# Nanobody design against a bacterial nucleotidyltransferase domain-containing protein

The site on this bacterial nucleotidyltransferase domain-containing protein posed a problem of mixed chemistry. Aromatic and aliphatic side chains on a helix lay beside loops and strands carrying both acids and bases, so a binder had to cover a greasy surface while accommodating charges and exposed backbone. All structures and binding outcomes here were computed, and none came from an assay.

Target sequence: MIKGISEKEEKIIKNILAKYPYDFYAYGSRVKGDFTRASDLDILLMSDGEILQSDIEKIKNEFNESKVPYRVNISRRDKMEDYFFKLIEADLVKV

Starting nanobody (VHH): QVQLVESGGGSVQAGGSLRLSCAASGSTSGLLMVGWFRQAPGKEREGVAALKASDGTTYYANSVKGRFTVSLDNAKNTVYLQMNSLKPEDTALYYCAARFNIVDRLGLSYEETYWGQGTQVTVSA

This is the structural model for those sequences.
């Protein structure tokens, strides 16, 4: 469960992310640690296919123009070393 | 550019403690995650612990949970790994690594990982 996200915010987040052919996972303080209302929402993007950096920029812009009041950070699984990923893998929450 | 220098390795008896340090030189702007990794002879490199810079969230390999603690001192640009209740199985070359969000001259962002050279930890029975 992603902590500190209103029902309205969750709907916005899911609607934006659903436009893209990727799997999105939350991690960081909103999943595991001590978060604040101002904490970033950290998302790891995964895909069996090609990940387009232009899509990531579009997603970031859509969040910036939305009513979601915190920053949404997007990292790519295909750019993260396996040994870093294995450390966070068990705590990922699908969005 | 960032350089990472590990220190604090050495030899201890089983049940002992060591504290590893990883000092960063250069700009730490854009730091995303910092972690400790290890490689024993004849084995693959594995993650030990990591800390997410923006919010302090920590992650641990199951084999070290409850014994190791990762922490970050922002004032000193130094990450620590406190290793307690050491076992012979913890013997390895320990590496510090840090992932950064880098913004180039054209304003394009990408992620990059920097590695230290490693510090040896040896735990005798």
């Amino acid at each position: 469960m992603i902590k500190g996200i209103s029902e309205k915010e969750e709907k916005i987040i899911k609607n934006i992310l659903a436009k893209y052919p990727y799997d999105f996972y939350a991690y960081g303080s909103r999943v595991k640690g001590d978060f604040t209302r101002a904490s970033d929402l950290d998302i790891l993007l995964m895909s069996d296919g090609e990940i387009l950096q232009s899509d990531i920029e579009k997603i970031k812009n859509e969040f910036n123009e939305s009513k979601v009041p915190y920053r949404v950070n997007i990292s790519r699984r295909d750019k993260m070393e396996d040994y870093f990923f294995k450390l966070i893998e068990a705590d990922l929450v699908k969005v | 550019q960032v350089q990472l220098v590990e220190s604090g390795g050495g030899s201890v008896q089983a049940g002992g403690s060591l504290r590893l340090s990883c000092a960063a030189s250069g700009s730490t702007s854009g730091l995303l995650m910092v972690g400790w990794f290890r490689q024993a002879p004849g084995k693959e490199r594995e993650g030990v612990a990591a800390l997410k810079a923006s919010d302090g969230t920590t992650y641990y390999a199951n084999s070290v949970k409850g014994r190791f603690t990762v922490s970050l001192d922002n004032a000193k640009n130094t990450v620590y790994l406190q290793m307690n209740s050491l076992k012979p199985e913890d013997t390895a070359l320990y590496y510090c690594a840090a992932r950064f969000n880098i913004v180039d001259r054209l304003g394009l962002s990408y992620e990059e990982t920097y590695w230290g050279q490693g510090t040896q930890v040896t735990v005798s029975a």

Numbering runs sequentially along each chain rather than by an antibody scheme. At the start, the binder's framework residues Phe37, Arg45 and Trp115 lay against the target helix bearing Tyr83, Phe84 and Leu87. CDR2 met the target loop from Tyr27 to Lys32, and CDR3 reached the target's Ser75 and Lys79 to Glu81. A script chose the mutations, and each candidate was compared with its parent, the best design so far.

Candidate 1. G35I, D55K and R99A likely made the binder much looser than the parent. No reliable pose emerged. In the parent, Arg99 of CDR3 had formed a salt bridge with target Glu81 and covered Met80 and Phe84, which alanine is too short to do. The mutations also removed the CDR2 aspartate that hydrogen-bonded to target Ser29 and added bulk in CDR1 beside target Phe84.

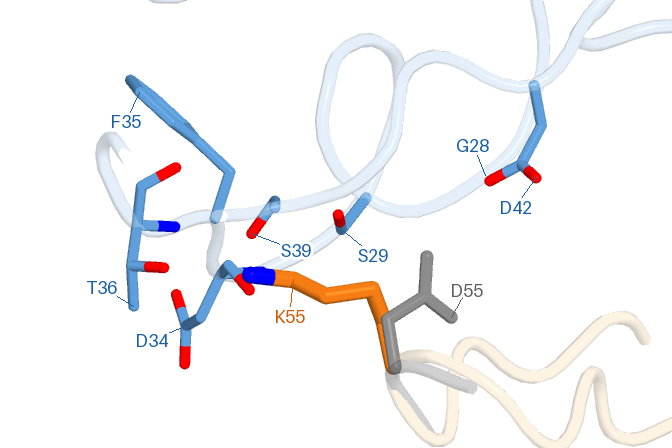
D55K laid onto the parent's pose near target Gly28, Ser29 and Asp42, with the old side chain gray, the new one orange and target residues blue. Dashes in these pictures mark polar contacts in a single prediction; the discussion ignores those that don't recur across predictions.

Candidate 2. For the M33V, T58I and T113I variant, binding probably deteriorated sharply. The complex could not be modelled with confidence. Isoleucine lacks the hydroxyl with which Thr113 of CDR3 could hydrogen-bond to target Glu81, and valine has less reach than Met33 of CDR1, which had rested on target Phe84. Thr58 of CDR2 had bonded to target Lys32 through its backbone, so its side chain's role was less clear.

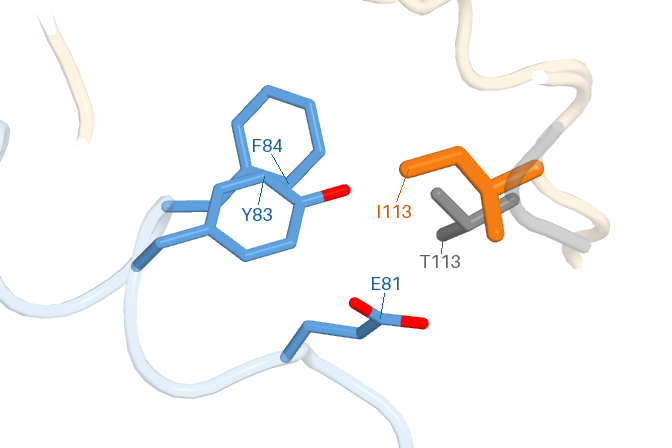
T113I beside target Glu81, Tyr83 and Phe84.

Candidate 3. On this prediction, K52S, D55H and T113H would have made binding far weaker. Lys52 of CDR2 had lain along target Tyr27 and Gly28 and paired with Asp42, and serine offers neither its carbon chain nor its charge. The histidines replaced hydrogen-bond partners of target Ser29 and Glu81. Without a dependable pose, these effects could not be separated.

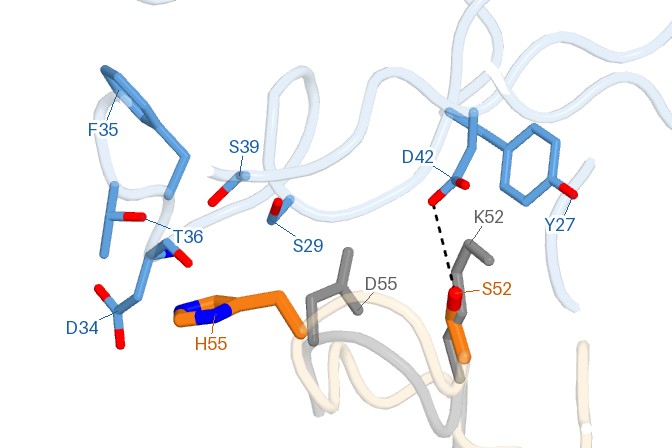
D55H and K52S near target Tyr27, Ser29 and Asp42.

Candidate 4. Following G35Y, T57V and Y59T, the target was expected to be bound much worse than by the parent. The binder's placement became uncertain. Its Tyr59 in CDR2 had spanned target Lys32, Leu87 and Ile88 while hydrogen-bonding to the Gly28 backbone, a reach threonine cannot match. Valine kept the shape of binder Thr57 without the hydroxyl, and tyrosine at 35 may have crowded the interface.

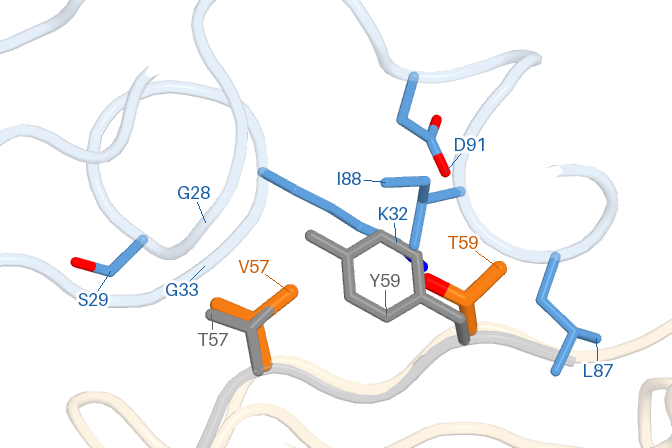
Y59T and T57V laid onto the parent's pose, among target Gly28, Ser29, Lys32, Leu87 and Ile88.

Candidate 5. With D55P, T58M and A97L, the binder was predicted to underperform the parent. Leu97 in CDR3 extended the alanine's contact with target Phe84 to Glu81 and Tyr83, and binder Met58 kept the backbone bond to target Lys32. However, Pro55 touched target Ser29 without hydrogen-bonding, and binder Lys52 left target Gly28. Proline may have distorted CDR2, or leucine may have been too large for its space.

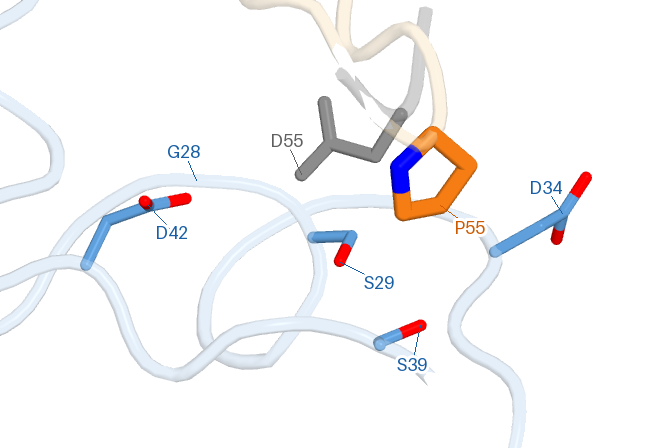
D55P beside target Gly28, Ser29 and Asp42.

Candidate 6. G35E, K52W and T57S likely loosened binding a great deal. No convincing complex was obtained. Glutamate put a charge where binder Gly35 had grazed target Phe84, a plausible penalty next to a hydrophobic ring. In CDR2, tryptophan replaced the slender lysine facing target Tyr27 and Asp42, while serine removed a methyl group near target Gly28 and Lys32.

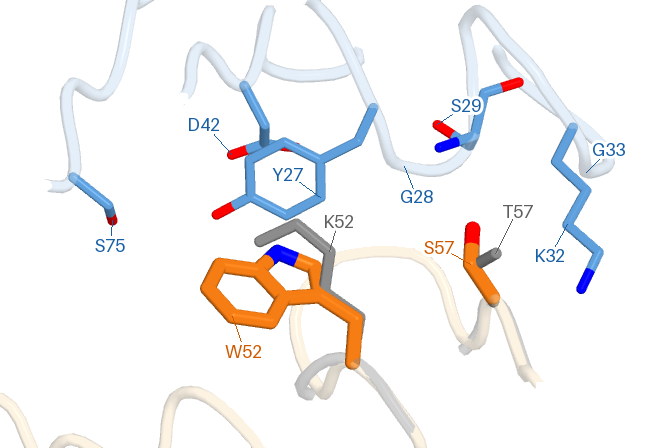
K52W and T57S laid onto the parent's pose, near target Tyr27, Gly28, Lys32 and Asp42.

Candidate 7. For M33V, T57S and Y59G, binding probably fell off steeply. Each mutation shrank a contacting side chain, and the pose was left unresolved. Glycine removed the whole ring that had linked the target's Gly28 loop to Leu87 and Ile88, so lost surface coverage was a reasonable, though unisolated, explanation.

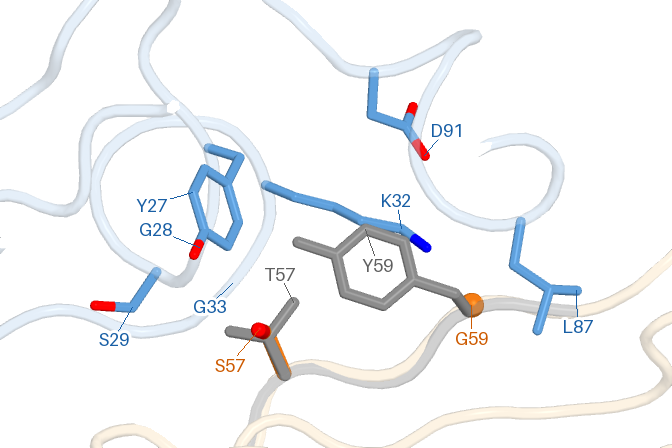
Y59G and T57S laid onto the parent's pose, near target Gly28, Lys32, Leu87 and Asp91.

Candidate 8. S54P, T57N and Y59H, all in CDR2, were predicted to weaken binding. His59 stayed on target Leu87 and Ile88 and hydrogen-bonded to Asp91, but lost Gly28 and Lys32. Asn57 stayed against the target loop without the bond to the Ser29 backbone. Pro54 gave up a faint contact with target Asp42, and binder Lys52 left target Gly28. The new bond apparently did not repay the weaker hold on the loop.

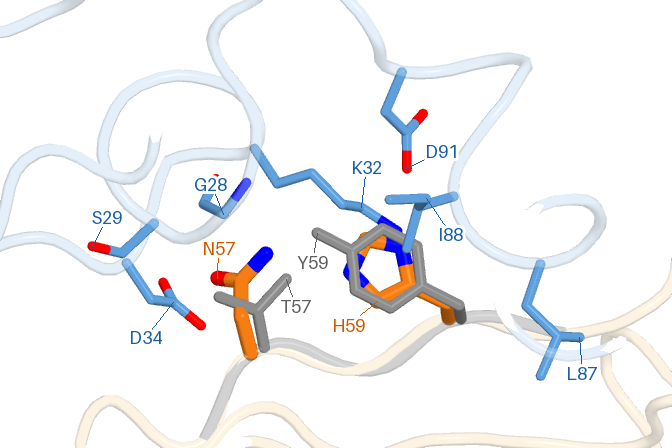
Y59H and T57N among target Gly28, Ser29, Lys32, Leu87, Ile88 and Asp91.

Candidate 9. After L31I, R105E and E111L, the target was expected to be held far less well than by the parent. No pose could be trusted. Of the residues replaced, only Glu111 of CDR3 had made steady contact, hydrogen-bonding to target Ser75 as a leucine side chain cannot. The CDR1 mutation at 31 and the CDR3 charge reversal at 105 could also have acted indirectly.

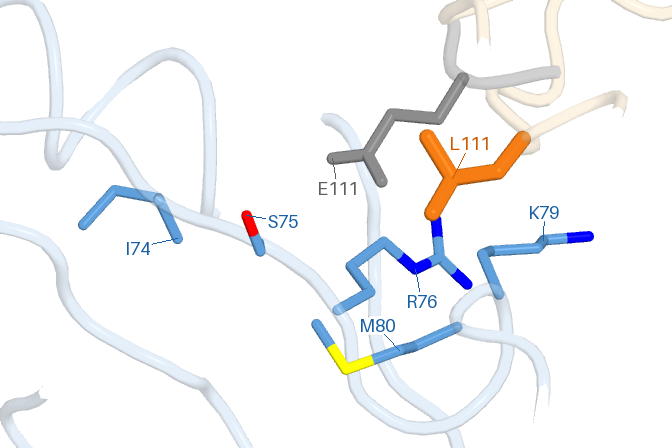
E111L near target Ile74, Ser75, Arg76 and Lys79.

Candidate 10. The V34Y, N101D and Y110N binder was predicted to outperform the parent. In CDR3, two positions without steady contacts now reached target lysines: Asn110 hydrogen-bonded to Lys79, and Asp101 brushed Lys60, whose charge it complements. Binder Glu111 lost its bond to target Ser75 but settled against Lys79. Tyr34 in CDR1 only skimmed target Phe84, as valine had, suggesting that the gain came from CDR3. All three mutations were carried forward into the new parent.

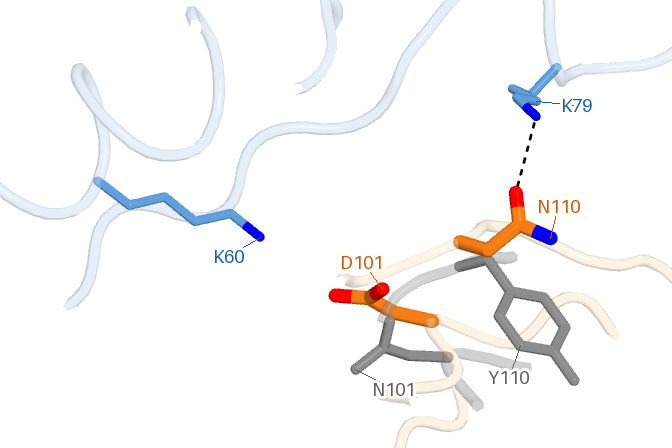
Y110N and N101D with target Lys60 and Lys79.

Candidate 11. Y59K, R99K and E111L likely gave a far looser binder than this new parent. The binding mode was undetermined. Lysine at 59 replaced a ring on target Leu87 and Ile88 with a flexible, charged chain. At 99 it kept the charge but not the flat guanidinium of the arginine lying by target Met80 and Phe84. Leu111 could not copy the glutamate's side-chain bonding near the target's Arg76 backbone.

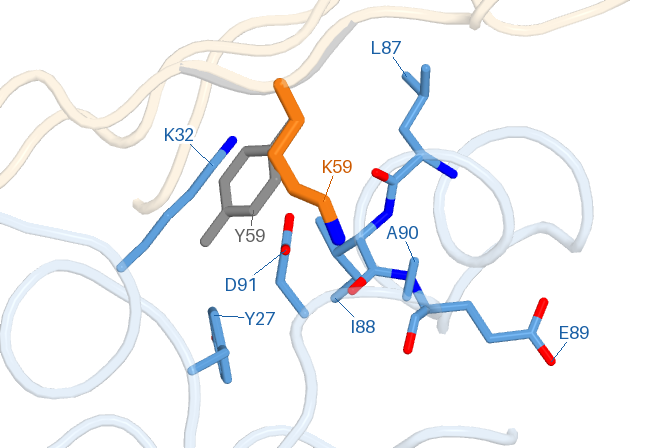
Y59K laid onto the parent's pose, near target Lys32, Leu87, Ile88 and Asp91.

Candidate 12. For the G35I, S54R and D55N variant, binding probably deteriorated. Binder Arg54, replacing a serine with no steady contact, formed a salt bridge with target Asp40 but approached the like-charged Arg71, and Asn55 lost the bonds to target Ser29. Binder Ile35 pressed on target Tyr83 and Phe84. Although binder Ala50 and Ser109 gained contacts, Phe37 left target Phe84 and Leu87, and Lys52 left target Tyr27. Filling the space at 35 may have displaced existing packing.

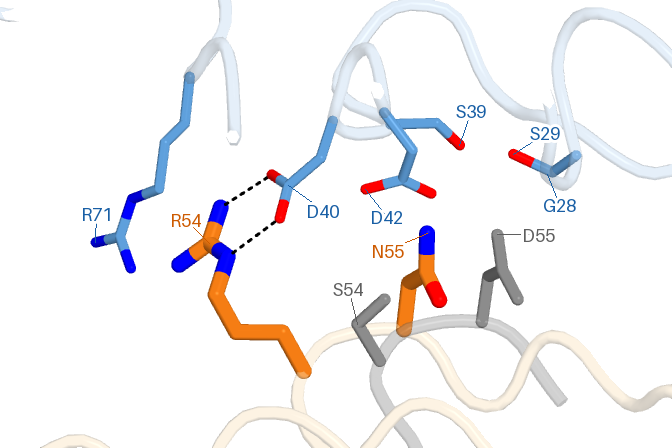
D55N and S54R near target Ser29, Asp40, Asp42 and Arg71.

Candidate 13. On this prediction, M33Q, D55Q and T58V would have weakened binding greatly. No well-defined complex formed in the model. Glutamine at 33 is about as long as methionine but brought a polar amide toward target Phe84. In CDR2, glutamine lengthened the residue facing target Ser29, and valine added a hydrophobic group where the bond to target Lys32 used only the backbone.

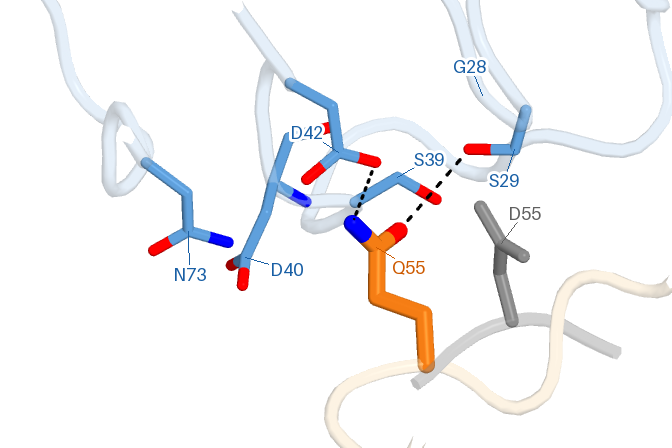
D55Q near target Gly28, Ser29, Asp40 and Asp42.

Candidate 14. Following S109L, E111L and T113P, the target was expected to be bound far worse than by the parent. These mutations stripped polar groups from CDR3, and no credible pose remained. Ser109 had hydrogen-bonded to target Gln53, Glu57 and Lys60, Glu111 to the target's Arg76 backbone, and Thr113 to target Glu81. Hydrophobic replacements presumably suited this polar edge poorly.

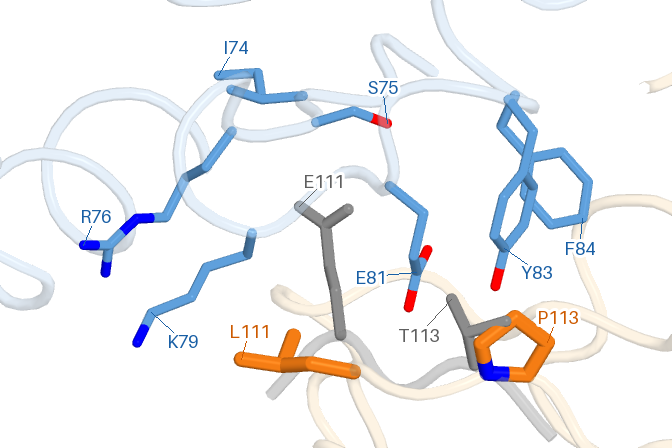
E111L and T113P near target Ser75, Arg76, Lys79 and Glu81.

Candidate 15. With M33I, K52L and Y59H, the binder was predicted to fall far short of the parent. Binder Ile33 still met target Phe84, while Leu52 kept target Tyr27 but lost Gly28 and Asp42. His59 bonded to target Asp91 and the Leu87 backbone, again abandoning Gly28 and Lys32. Binder Ser54 gained target Asp40 and Asp42, and Ala50 replaced Phe37 on target Leu87. A weaker hold on the loop may have mattered, but the contacts did not fully explain so large a drop.

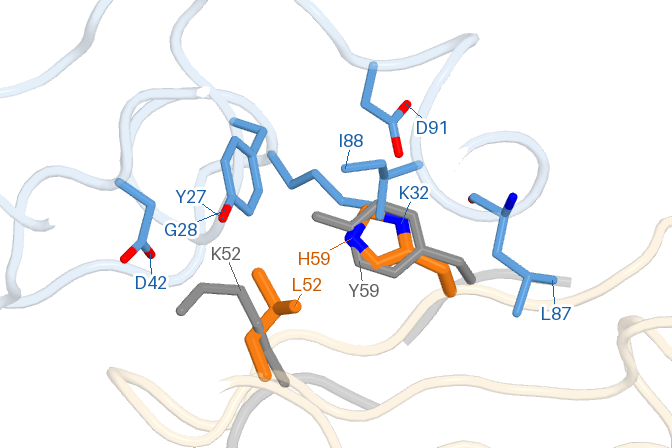
Y59H and K52L among target Tyr27, Gly28, Lys32, Asp42, Leu87 and Asp91.

Candidate 16. Y59M, A97M and N110D likely made the binder much looser. Its position on the target was unsettled. Methionine at 59 kept hydrophobicity without a hydroxyl for the target's Gly28 backbone, and at 97 it added bulk against target Phe84. Binder Asp110 could in principle have paired with target Lys79, as the asparagine had, but any benefit was hidden.

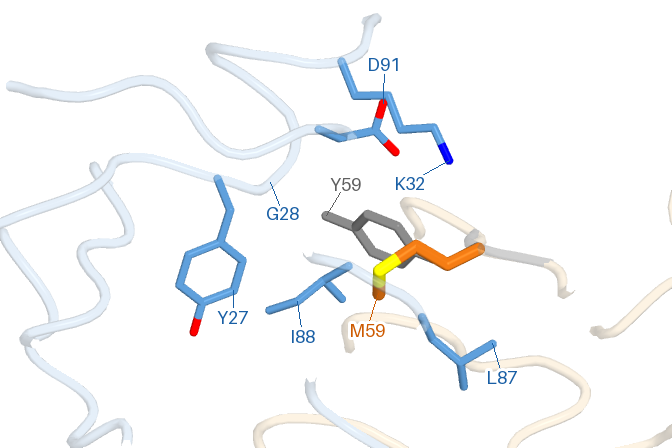
Y59M laid onto the parent's pose, near target Gly28, Lys32, Leu87 and Ile88.

Candidate 17. For R99E, L108R and N110Y, all in CDR3, binding probably worsened drastically. The model gave no dependable arrangement. Glu99 put an acid where arginine had paired with target Glu81, inviting repulsion beside the nonpolar Met80 and Phe84. Tyr110 undid the asparagine that had bonded to target Lys79, and Arg108 added charge at a position with no steady contact.

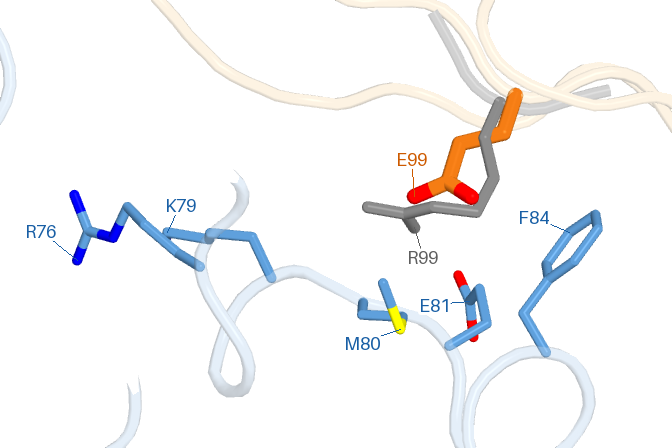
R99E near target Lys79, Met80, Glu81 and Phe84.

Candidate 18. K52V, R99F and E111Q were predicted to strengthen binding. The salt bridges to target Asp42 and Glu81 both disappeared. Binder Val52 retained target Tyr27, Phe99 lay across target Ser75, Lys79, Met80 and Phe84, and Gln111 hydrogen-bonded to the target backbone at Ile74 as well as Arg76. Binder Leu32, Met33 and Ala50 gained contacts, while Phe37 left target Leu87 and Thr113 lost its bond to target Glu81. An aromatic ring and an amide that both donates and accepts bonds plausibly fitted better than the charges had. The three were carried forward together.

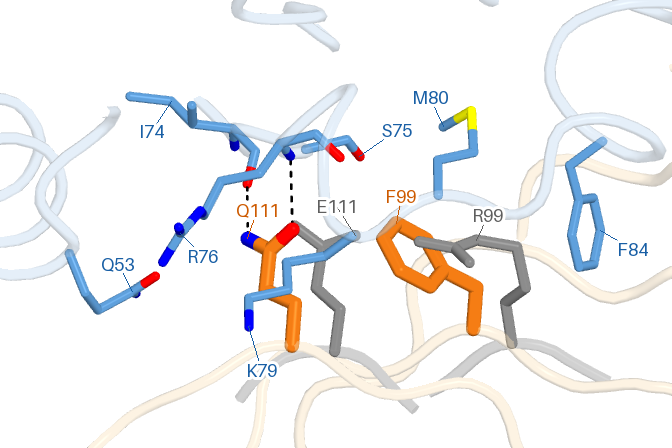
R99F and E111Q against target Ile74, Ser75, Arg76, Lys79, Met80 and Phe84.

Candidate 19. Following Y34V, D55G and I102L, the target was expected to be bound better than by the parent. Gly55 gave up the hydrogen bonds to target Ser29 but removed an acid from beside target Asp42, and may have relaxed the CDR2 turn. Binder Ser54 switched its bond from target Asp42 to Asp40, and Met33 moved from target Met80 to Ile88. The restored Val34 barely reached target Phe84, and Leu102 in CDR3, like isoleucine, made no steady contact. All three were kept, with none tested alone.

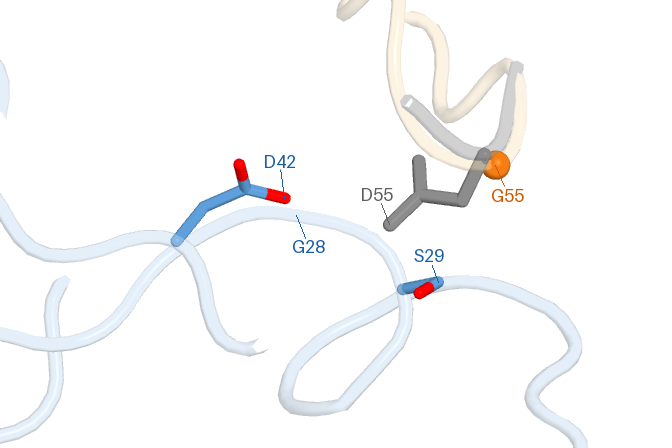
D55G beside target Gly28, Ser29 and Asp42.

Candidate 19 was the best design overall. It carried K52V, D55G, R99F, N101D, I102L, Y110N and E111Q, had a confidently modelled interface, and was predicted to bind far better than the starting nanobody.

Final sequence: QVQLVESGGGSVQAGGSLRLSCAASGSTSGLLMVGWFRQAPGKEREGVAALVASGGTTYYANSVKGRFTVSLDNAKNTVYLQMNSLKPEDTALYYCAAFFDLVDRLGLSNQETYWGQGTQVTVSA

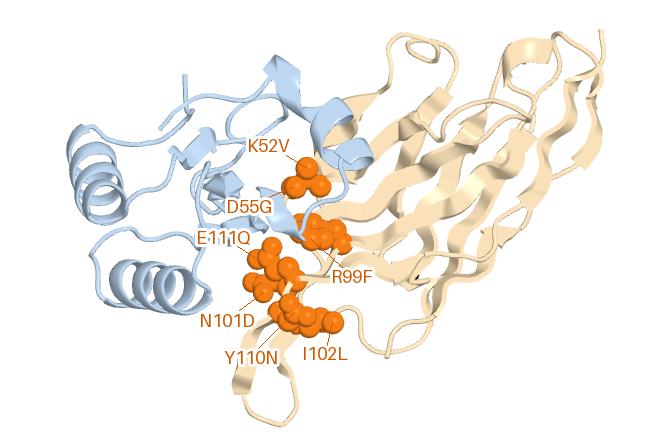
The final complex, with the target pale blue, the binder pale orange and side chains differing from the start as orange spheres.

Because mutations came in threes, the preferences at single positions were inferences. The predictions favored a hydrophobic center around target Tyr83 and Phe84, covered by binder Met33, Phe37, Ala50, Ala97 and Trp115, with an aromatic Phe99 reaching target Met80. In CDR2 they favored Thr57 and Tyr59 holding the backbone of the target's Gly28 loop, with the tyrosine also spanning Leu87 and Ile88. A compact valine at 52 suited target Tyr27, and glycine served at 55. The CDR3 edge called for polar side chains: Gln111 for the target's Ile74 and Arg76 backbone, Ser109 for target Gln53, and Asp101 for a salt bridge with target Lys60.

The predictions disfavored every candidate that enlarged binder Gly35 or Ala97, replaced Met33, Thr57, Thr58, Tyr59 or Thr113, or put leucine at 111. The starting salt bridges to target Asp42 and Glu81 appeared dispensable when nonpolar packing and backbone hydrogen bonds took their place.